The target was a histidine kinase/HSP90-like ATPase domain-containing protein from Sphaerisporangium rufum, possibly just one domain of it.

Target sequence: MTETAGTIGTVETMETAETGAVGRMPGIGRLAPAAVTDRTRSLYDLLAEWSRRTRVNVEVWAMPALPVADAVADAVYDVVAEVLRLVETHTAPRTLSFALTTGRGGLRLTICDDGRGAGPAGTARSAEIMKRCFRQVGGTLTVRAVAGEGLTVHGRIRP

Starting minibinder sequence: MKAKIEKLPDGRLRLRINDGFSVFKKDGYWVVYFDDDGSREEYDTLEEVIDGVAQFYFLDALAKGKKPSVSPEELRQKLYEAIEEFDKAINQ

Predicted complex (target, then binder):
Amino acid sequence: MTETAGTIGTVETMETAETGAVGRMPGIGRLAPAAVTDRTRSLYDLLAEWSRRTRVNVEVWAMPALPVADAVADAVYDVVAEVLRLVETHTAPRTLSFALTTGRGGLRLTICDDGRGAGPAGTARSAEIMKRCFRQVGGTLTVRAVAGEGLTVHGRIRP
Amino acid sequence: MKAKIEKLPDGRLRLRINDGFSVFKKDGYWVVYFDDDGSREEYDTLEEVIDGVAQFYFLDALAKGKKPSVSPEELRQKLYEAIEEFDKAINQ
């Protein structure tokens, strides 16, 4: 008796070649109804104004539509602001990539840039500030800074 | 990005994305498995699933030292379309 799951009913159902994503901020409004909070809009505004001023492209991979607690939103905002300030000191950043998600497992923040930074010693103060921001709301945060490479920040706040 | 709907031997449907992520729908929530680190995440809404997969997609590219081959907007649109088709297949 032979049963092969991948052979019987597997049909490749999606091939999306017509999707055009040229030079725009992600379509949160496309997937998120009018539930975007003032805090989520503040993050968008921070990123957009920073991008306009510095001419660094900001790619937003995810931004939640639903609100988080005020203290968590403040911690996220403060970390993002510190990352933006630090990336301004980098050599030749062209893109900053951003993702913020929520789910049953809590909140995850990921930010990175493609510039060339100072490395661990030159980043240590900023890293401690960001780690403290997340620690104060029960979260953890890691910073990867290698001289001559972009910054990577990953934060997690469990539910 | 490639997406496939597969029928497993136990009768469940699974959405495979880029041969690296598996999406299942449960009663009232979604489960996503991520092949590269074996992690499992649960999400309450379709929007959260798209967000989670998009975040992991870009993290996976970073971990491999590569730039994602699509823009965030393009990826999210393709994910939306794939998950809608999957939801339809589950509900027929």

Every structure and binding outcome here came from computation, not from experiment.

The first design had isoleucine in place of the binder's Lys4, and was predicted to bind about as well as the start. The lysine, in the first strand, had only grazed the target's Thr10, and isoleucine made no lasting contact, so there seemed little to lose. The replacement was not kept.

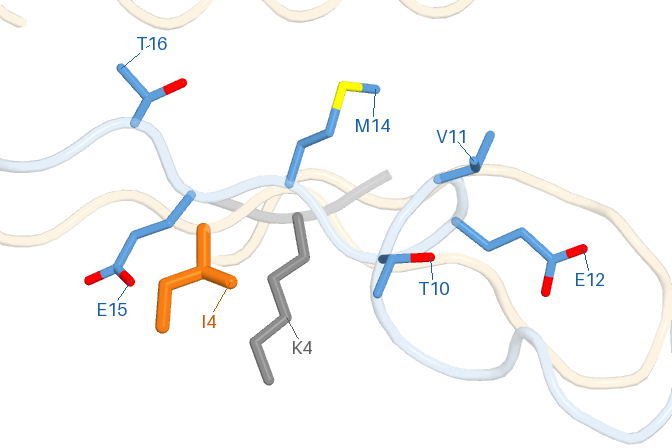
Isoleucine in place of Lys4 near target Thr10, Val11 and Glu12, with the old side chain gray, the new one orange and target residues blue. Throughout, dashed lines are the polar contacts of just the one model drawn; only those that persist from model to model count as bonds in the text.

With glutamine in place of the binder's Glu41, leucine in place of Tyr43 and glutamate in place of Asp44, predicted affinity fell sharply. Glu41 and Asp44 had formed salt bridges with the target's Arg108 and Arg104 respectively, while Tyr43 brushed Thr102 and Gly103. This design could not be placed reliably, and no single replacement could be blamed.

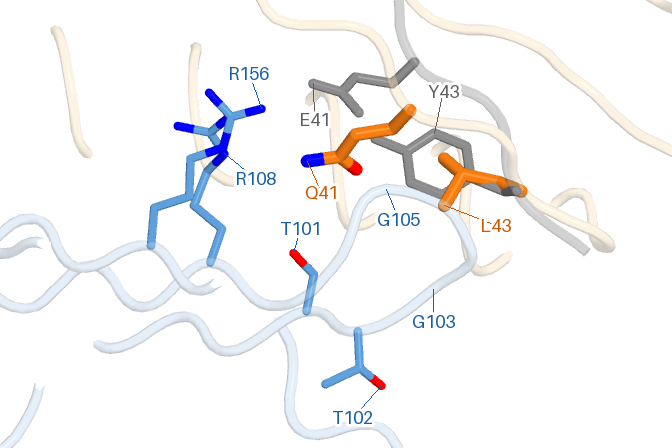
Glutamine in place of Glu41 and leucine in place of Tyr43, near target Thr102, Gly103 and Arg108.

Arginine in place of Tyr29, in the binder's fourth strand, had little effect on predicted binding. Like tyrosine, it lay against the target's Arg104, though this brought like charges together. Elsewhere, binder Lys67 gained a salt bridge with target Glu59, which may have offset any repulsion. The start remained the best design so far.

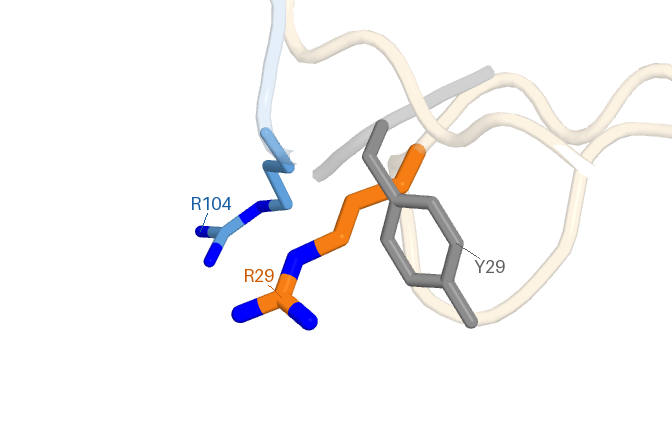
Arginine in place of Tyr29, beside target Arg104.

The design with methionine in place of Pro72, in the binder's second helix, was predicted to bind far worse. Proline had nestled against the target's Pro26, Glu59, Val60 and Trp61, and no dependable complex emerged without it. Its compact, rigid ring may have fitted a space that a long, flexible side chain could not.

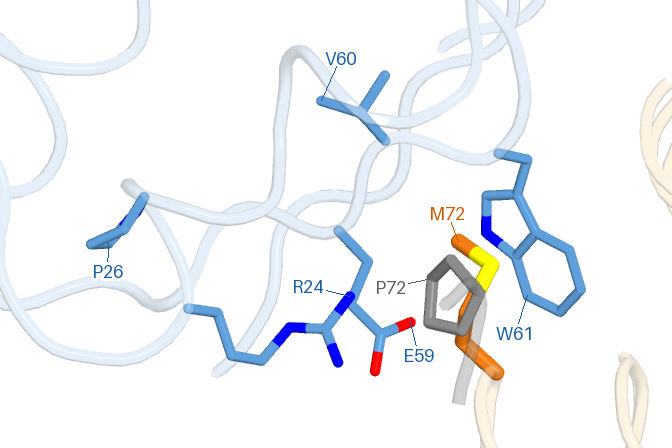
Methionine in place of Pro72, near target Pro26, Glu59, Val60 and Trp61.

With aspartate in place of Ser39, in the binder's fifth strand, predicted affinity rose. Neither residue held a steady contact with the target. The binder repositioned, and its Lys67 no longer sat near the like charge of target Arg94, but earlier designs had lost that pairing without benefit. Though the contacts left the gain unexplained, this became the best design so far.

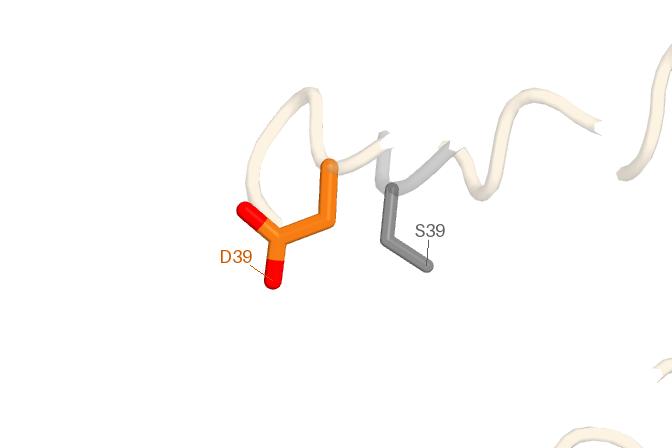
Aspartate in place of Ser39, with no target residue close enough to be drawn.

Aspartate in place of Glu48, in the binder's first helix, weakened predicted binding. Glutamate had hydrogen-bonded to the target's Thr102, which aspartate hardly reached. The charge was unchanged, so the shorter side chain was the likely cause, and Glu48 stayed.

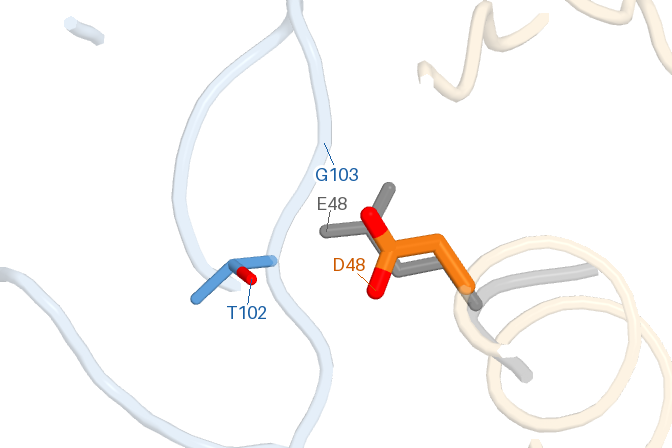
Aspartate in place of Glu48, near target Thr102 and Gly103.

A design with tyrosine in place of the binder's Ile5, valine in place of Lys7 and methionine in place of Pro72 was predicted to bind far worse, and its placement was uncertain. Ile5 and Lys7 had made backbone hydrogen bonds with the target's Ile8 and Gly6, and Pro72 had rested on Glu59, Val60 and Trp61. The methionine had done similar harm alone, so little could be learned about the other two.

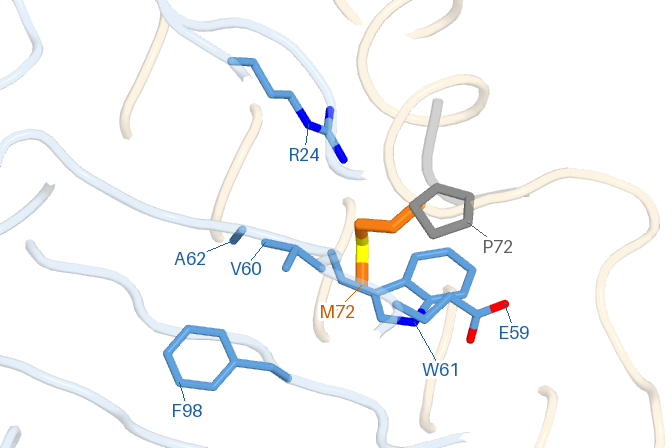
Methionine in place of Pro72, laid onto the earlier design's pose near target Glu59, Val60 and Trp61.

With isoleucine in place of the binder's Pro9, leucine in place of Tyr57 and glutamine in place of Glu73, predicted affinity decreased. Position 9 lost its contact with the target's Glu3 and position 57 lost Trp61, while position 73 still skimmed Pro26. Removing an aromatic partner from the tryptophan was a plausible cost, though it was not tested alone.

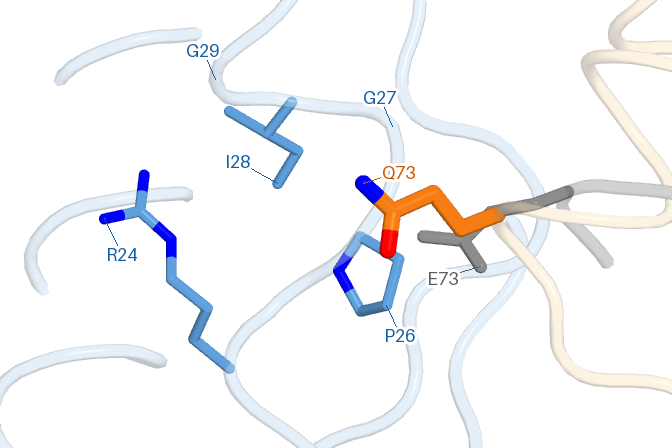
Glutamine in place of Glu73, near target Arg24 and Pro26.

Tyrosine in place of Leu8, in the binder's first strand, left predicted binding about level. Leucine had been in faint contact with the target's Ala5, and the larger ring found no steady partner. Binder Tyr33 met target Met1 as the complex rearranged, to no evident advantage, and leucine was retained.

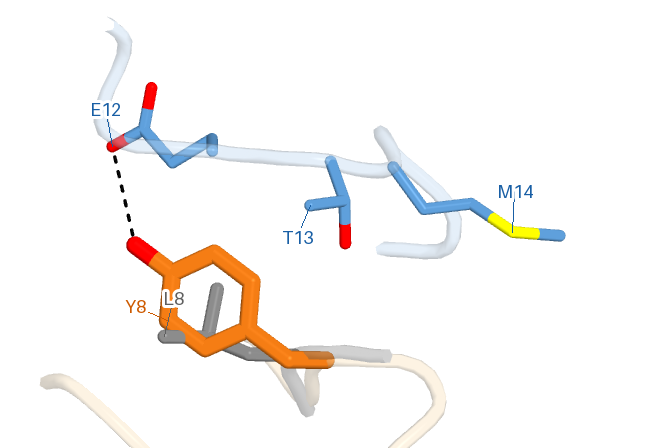
Tyrosine in place of Leu8 near target Glu12, Thr13 and Met14, with the old binder laid onto the new pose.

The design with threonine in place of the binder's Lys7, glutamine in place of Gly52 and phenylalanine in place of Glu85 was predicted to bind worse. Gln52, in the first helix, gained a hydrogen bond to the target's Thr101. However, position 7 lost its backbone bond to target Gly6 and position 85 left Val11, while binder Asp44 and Asp51 stopped resting against target Arg104 and Thr101. These scattered losses apparently outweighed the new bond.

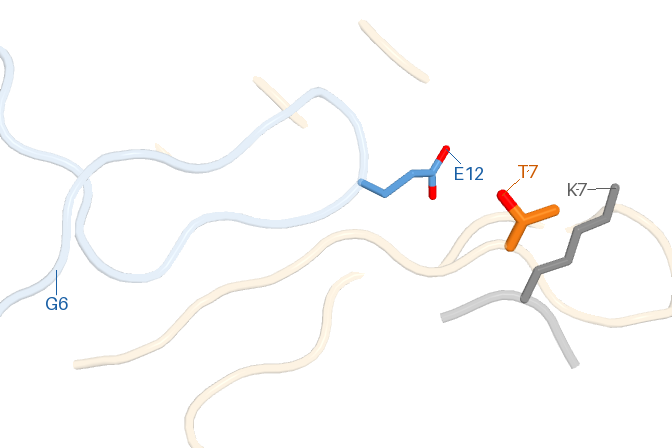
Threonine in place of Lys7, near target Gly6 and Glu12.

With glutamate in place of the binder's Tyr29, predicted affinity held, and the replacement was not adopted. Glutamate stayed against the target's Arg104 and added a salt bridge. Since aromatic, positive and negative side chains had fared alike here, charge seemed unimportant, perhaps because water screened it.

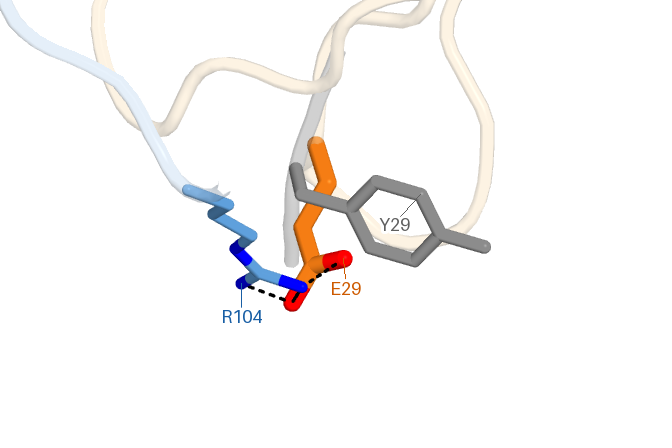
Glutamate in place of Tyr29, beside target Arg104.

Aspartate in place of Glu41, in the binder's fifth strand, improved predicted binding. Both acids formed salt bridges with the target's Arg108 and Arg156, but the neighbors now gained contacts. Binder Asp39 paired with target Arg108, the backbone of binder Arg40 bonded to target Arg156, and binder Glu42 made a backbone hydrogen bond with target Gly105. Although binder Asp51 slipped off target Thr101, the shorter side chain probably let the strand settle closer. This became the best design so far.

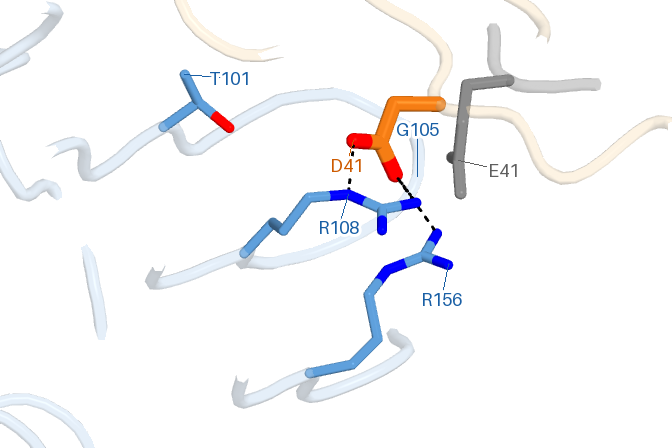
Aspartate in place of Glu41, near target Gly105, Arg108 and Arg156.

A design with proline in place of the binder's Ala3, arginine in place of Ile50 and phenylalanine in place of Leu59 was predicted to bind worse. Position 3 lost slight contact with the target's Gly9 and Thr10, position 50 remained without a partner, and position 59 kept Thr110 and His154. The contacts explained little, though proline in a strand or a charge at a hydrophobic helix position could have unsettled the binder's fold.

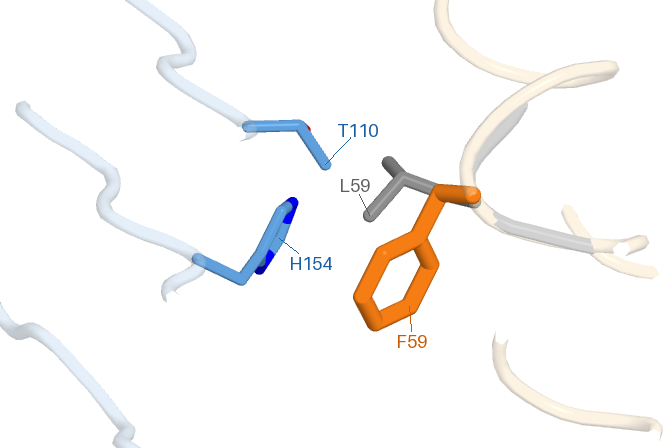
Phenylalanine in place of Leu59 near target Thr110 and His154, with the old binder laid onto the new pose.

With lysine in place of Glu42, in the binder's fifth strand, predicted affinity dropped steeply. The backbone hydrogen bonds to the target's Arg104 and Gly105 survived, as did the contact with Arg104, but binder Arg40 lost its bond to target Arg156. A positive charge held beside this arginine-rich patch was the likely problem, although position 29 had tolerated one.

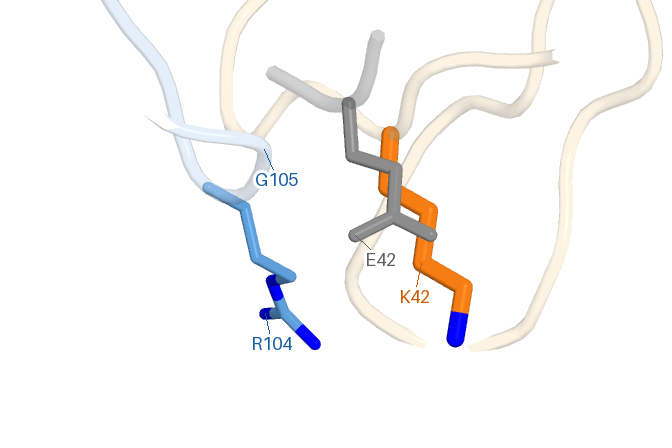
Lysine in place of Glu42, beside target Arg104 and Gly105.

Tyrosine in place of Gln77, in the binder's second helix, made little difference to predicted binding. Neither side chain engaged the target steadily, and binder Asp44 lost its close fit against target Arg104 at no apparent cost. The best design so far was unchanged.

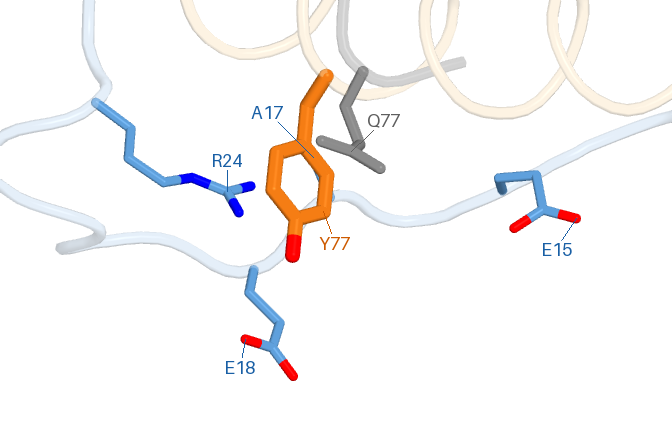
Tyrosine in place of Gln77, near target Glu15, Ala17, Glu18 and Arg24.

The design with lysine in place of the binder's Glu6, glutamate in place of Ser71 and leucine in place of Glu74 was predicted to bind far worse. Their light contacts with the target's Ala5, Trp61 and Met14, respectively, disappeared. As the binder moved, its Tyr57 left target Trp61, its Phe58 left target Ala99, and its Arg76 approached the like charge of target Arg30. These indirect effects probably mattered more, but could not be traced to one replacement.

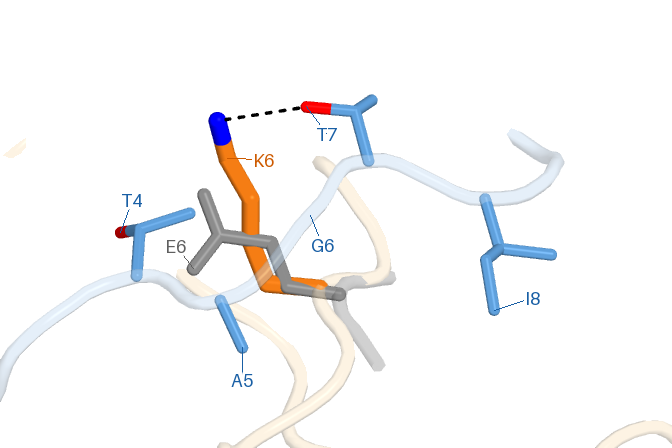
Lysine in place of Glu6, near target Thr4, Ala5 and Gly6.

With isoleucine in place of the binder's Lys7, phenylalanine in place of Gln55 and glycine in place of Ala82, predicted affinity increased. Gln55, in the first helix, had hydrogen-bonded to the target's Thr101, Thr110 and Arg108 backbone. Phenylalanine gave up those bonds but covered Ala99, Leu100, Thr101, Arg108, Leu109 and Thr110. Ile7 settled against target Gly9, while position 82 lost a marginal contact with Val11. Binder Asp41 traded its salt bridges for contact with target Gly103 and a bond to the Arg104 backbone. Burying a ring against the target's strands plausibly helped, but no design isolated it. All three replacements were carried forward.

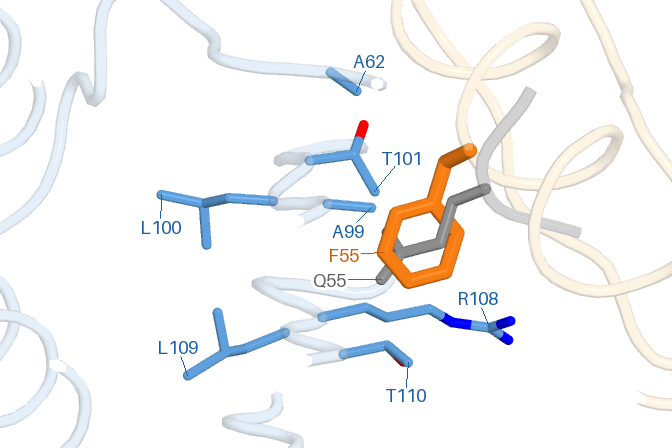
Phenylalanine in place of Gln55, near target Ala99, Leu100, Thr101, Arg108, Leu109 and Thr110.

Glutamine in place of Glu73, in the binder's second helix, had essentially no effect on predicted binding and was not kept. Glutamate had no steady partner, and glutamine only grazed the target's Arg24. This suggested that the earlier loss involving this replacement arose at position 9 or 57, though the background had since changed.

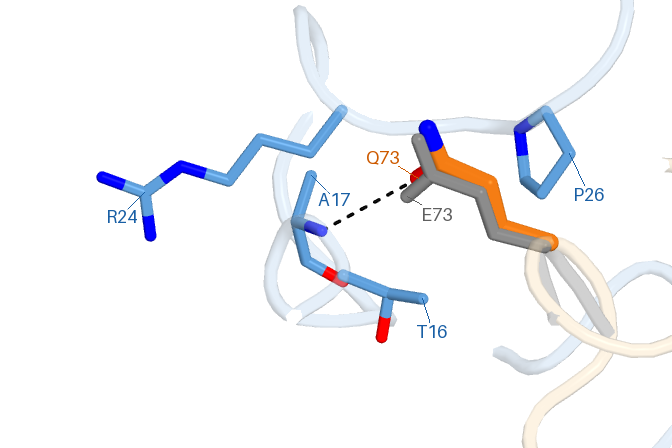
Glutamine in place of Glu73 near target Arg24 and Pro26, with the old binder laid onto the new pose.

The best design overall carried Ile7, Asp39, Asp41, Phe55 and Gly82. It had a confidently modelled interface and was predicted to bind far better than the start.

Final sequence: MKAKIEILPDGRLRLRINDGFSVFKKDGYWVVYFDDDGDRDEYDTLEEVIDGVAFFYFLDALAKGKKPSVSPEELRQKLYEGIEEFDKAINQ

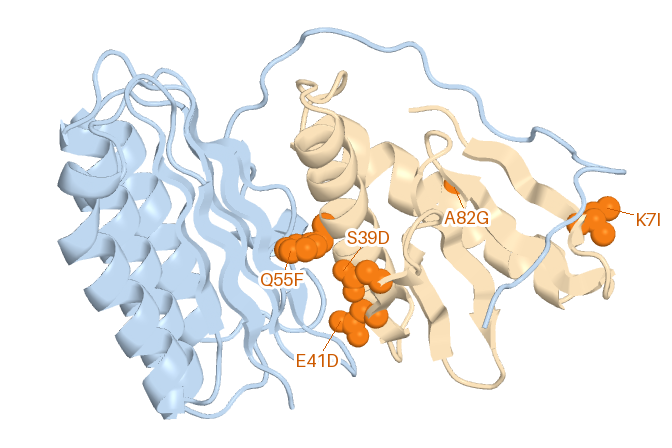
The whole final complex, with the target pale blue, the binder pale orange and side chains that differ from the start as orange spheres.

The predictions favored a binder that covered the target's strands with hydrophobic and aromatic side chains. Binder Phe55, Phe58 and Leu59 lay over the surface around target Ala99 and Thr110, while binder Tyr57, Phe58, Pro68, Pro72 and Leu75 gathered around target Trp61. Position 72 did far better with compact proline than with methionine.

The target's arginine-rich patch favored acids of suitable length. In the final model, binder Asp39 paired with target Arg108 and Arg156, binder Asp41 bonded to the target's backbone at Arg104 and Gly105, and binder Glu42 and Asp44 met Arg104. The shorter aspartate was preferred at position 41, but the longer glutamate at 48. The binder's first strand also lay along the target's N-terminal stretch, although the partners there varied between models.

The predictions argued against a positive charge at binder position 42, a long side chain at 72 and combinations that pulled Tyr57 away from target Trp61. The single replacements tried at binder positions 4, 8, 29, 73 and 77 offered no clear gain.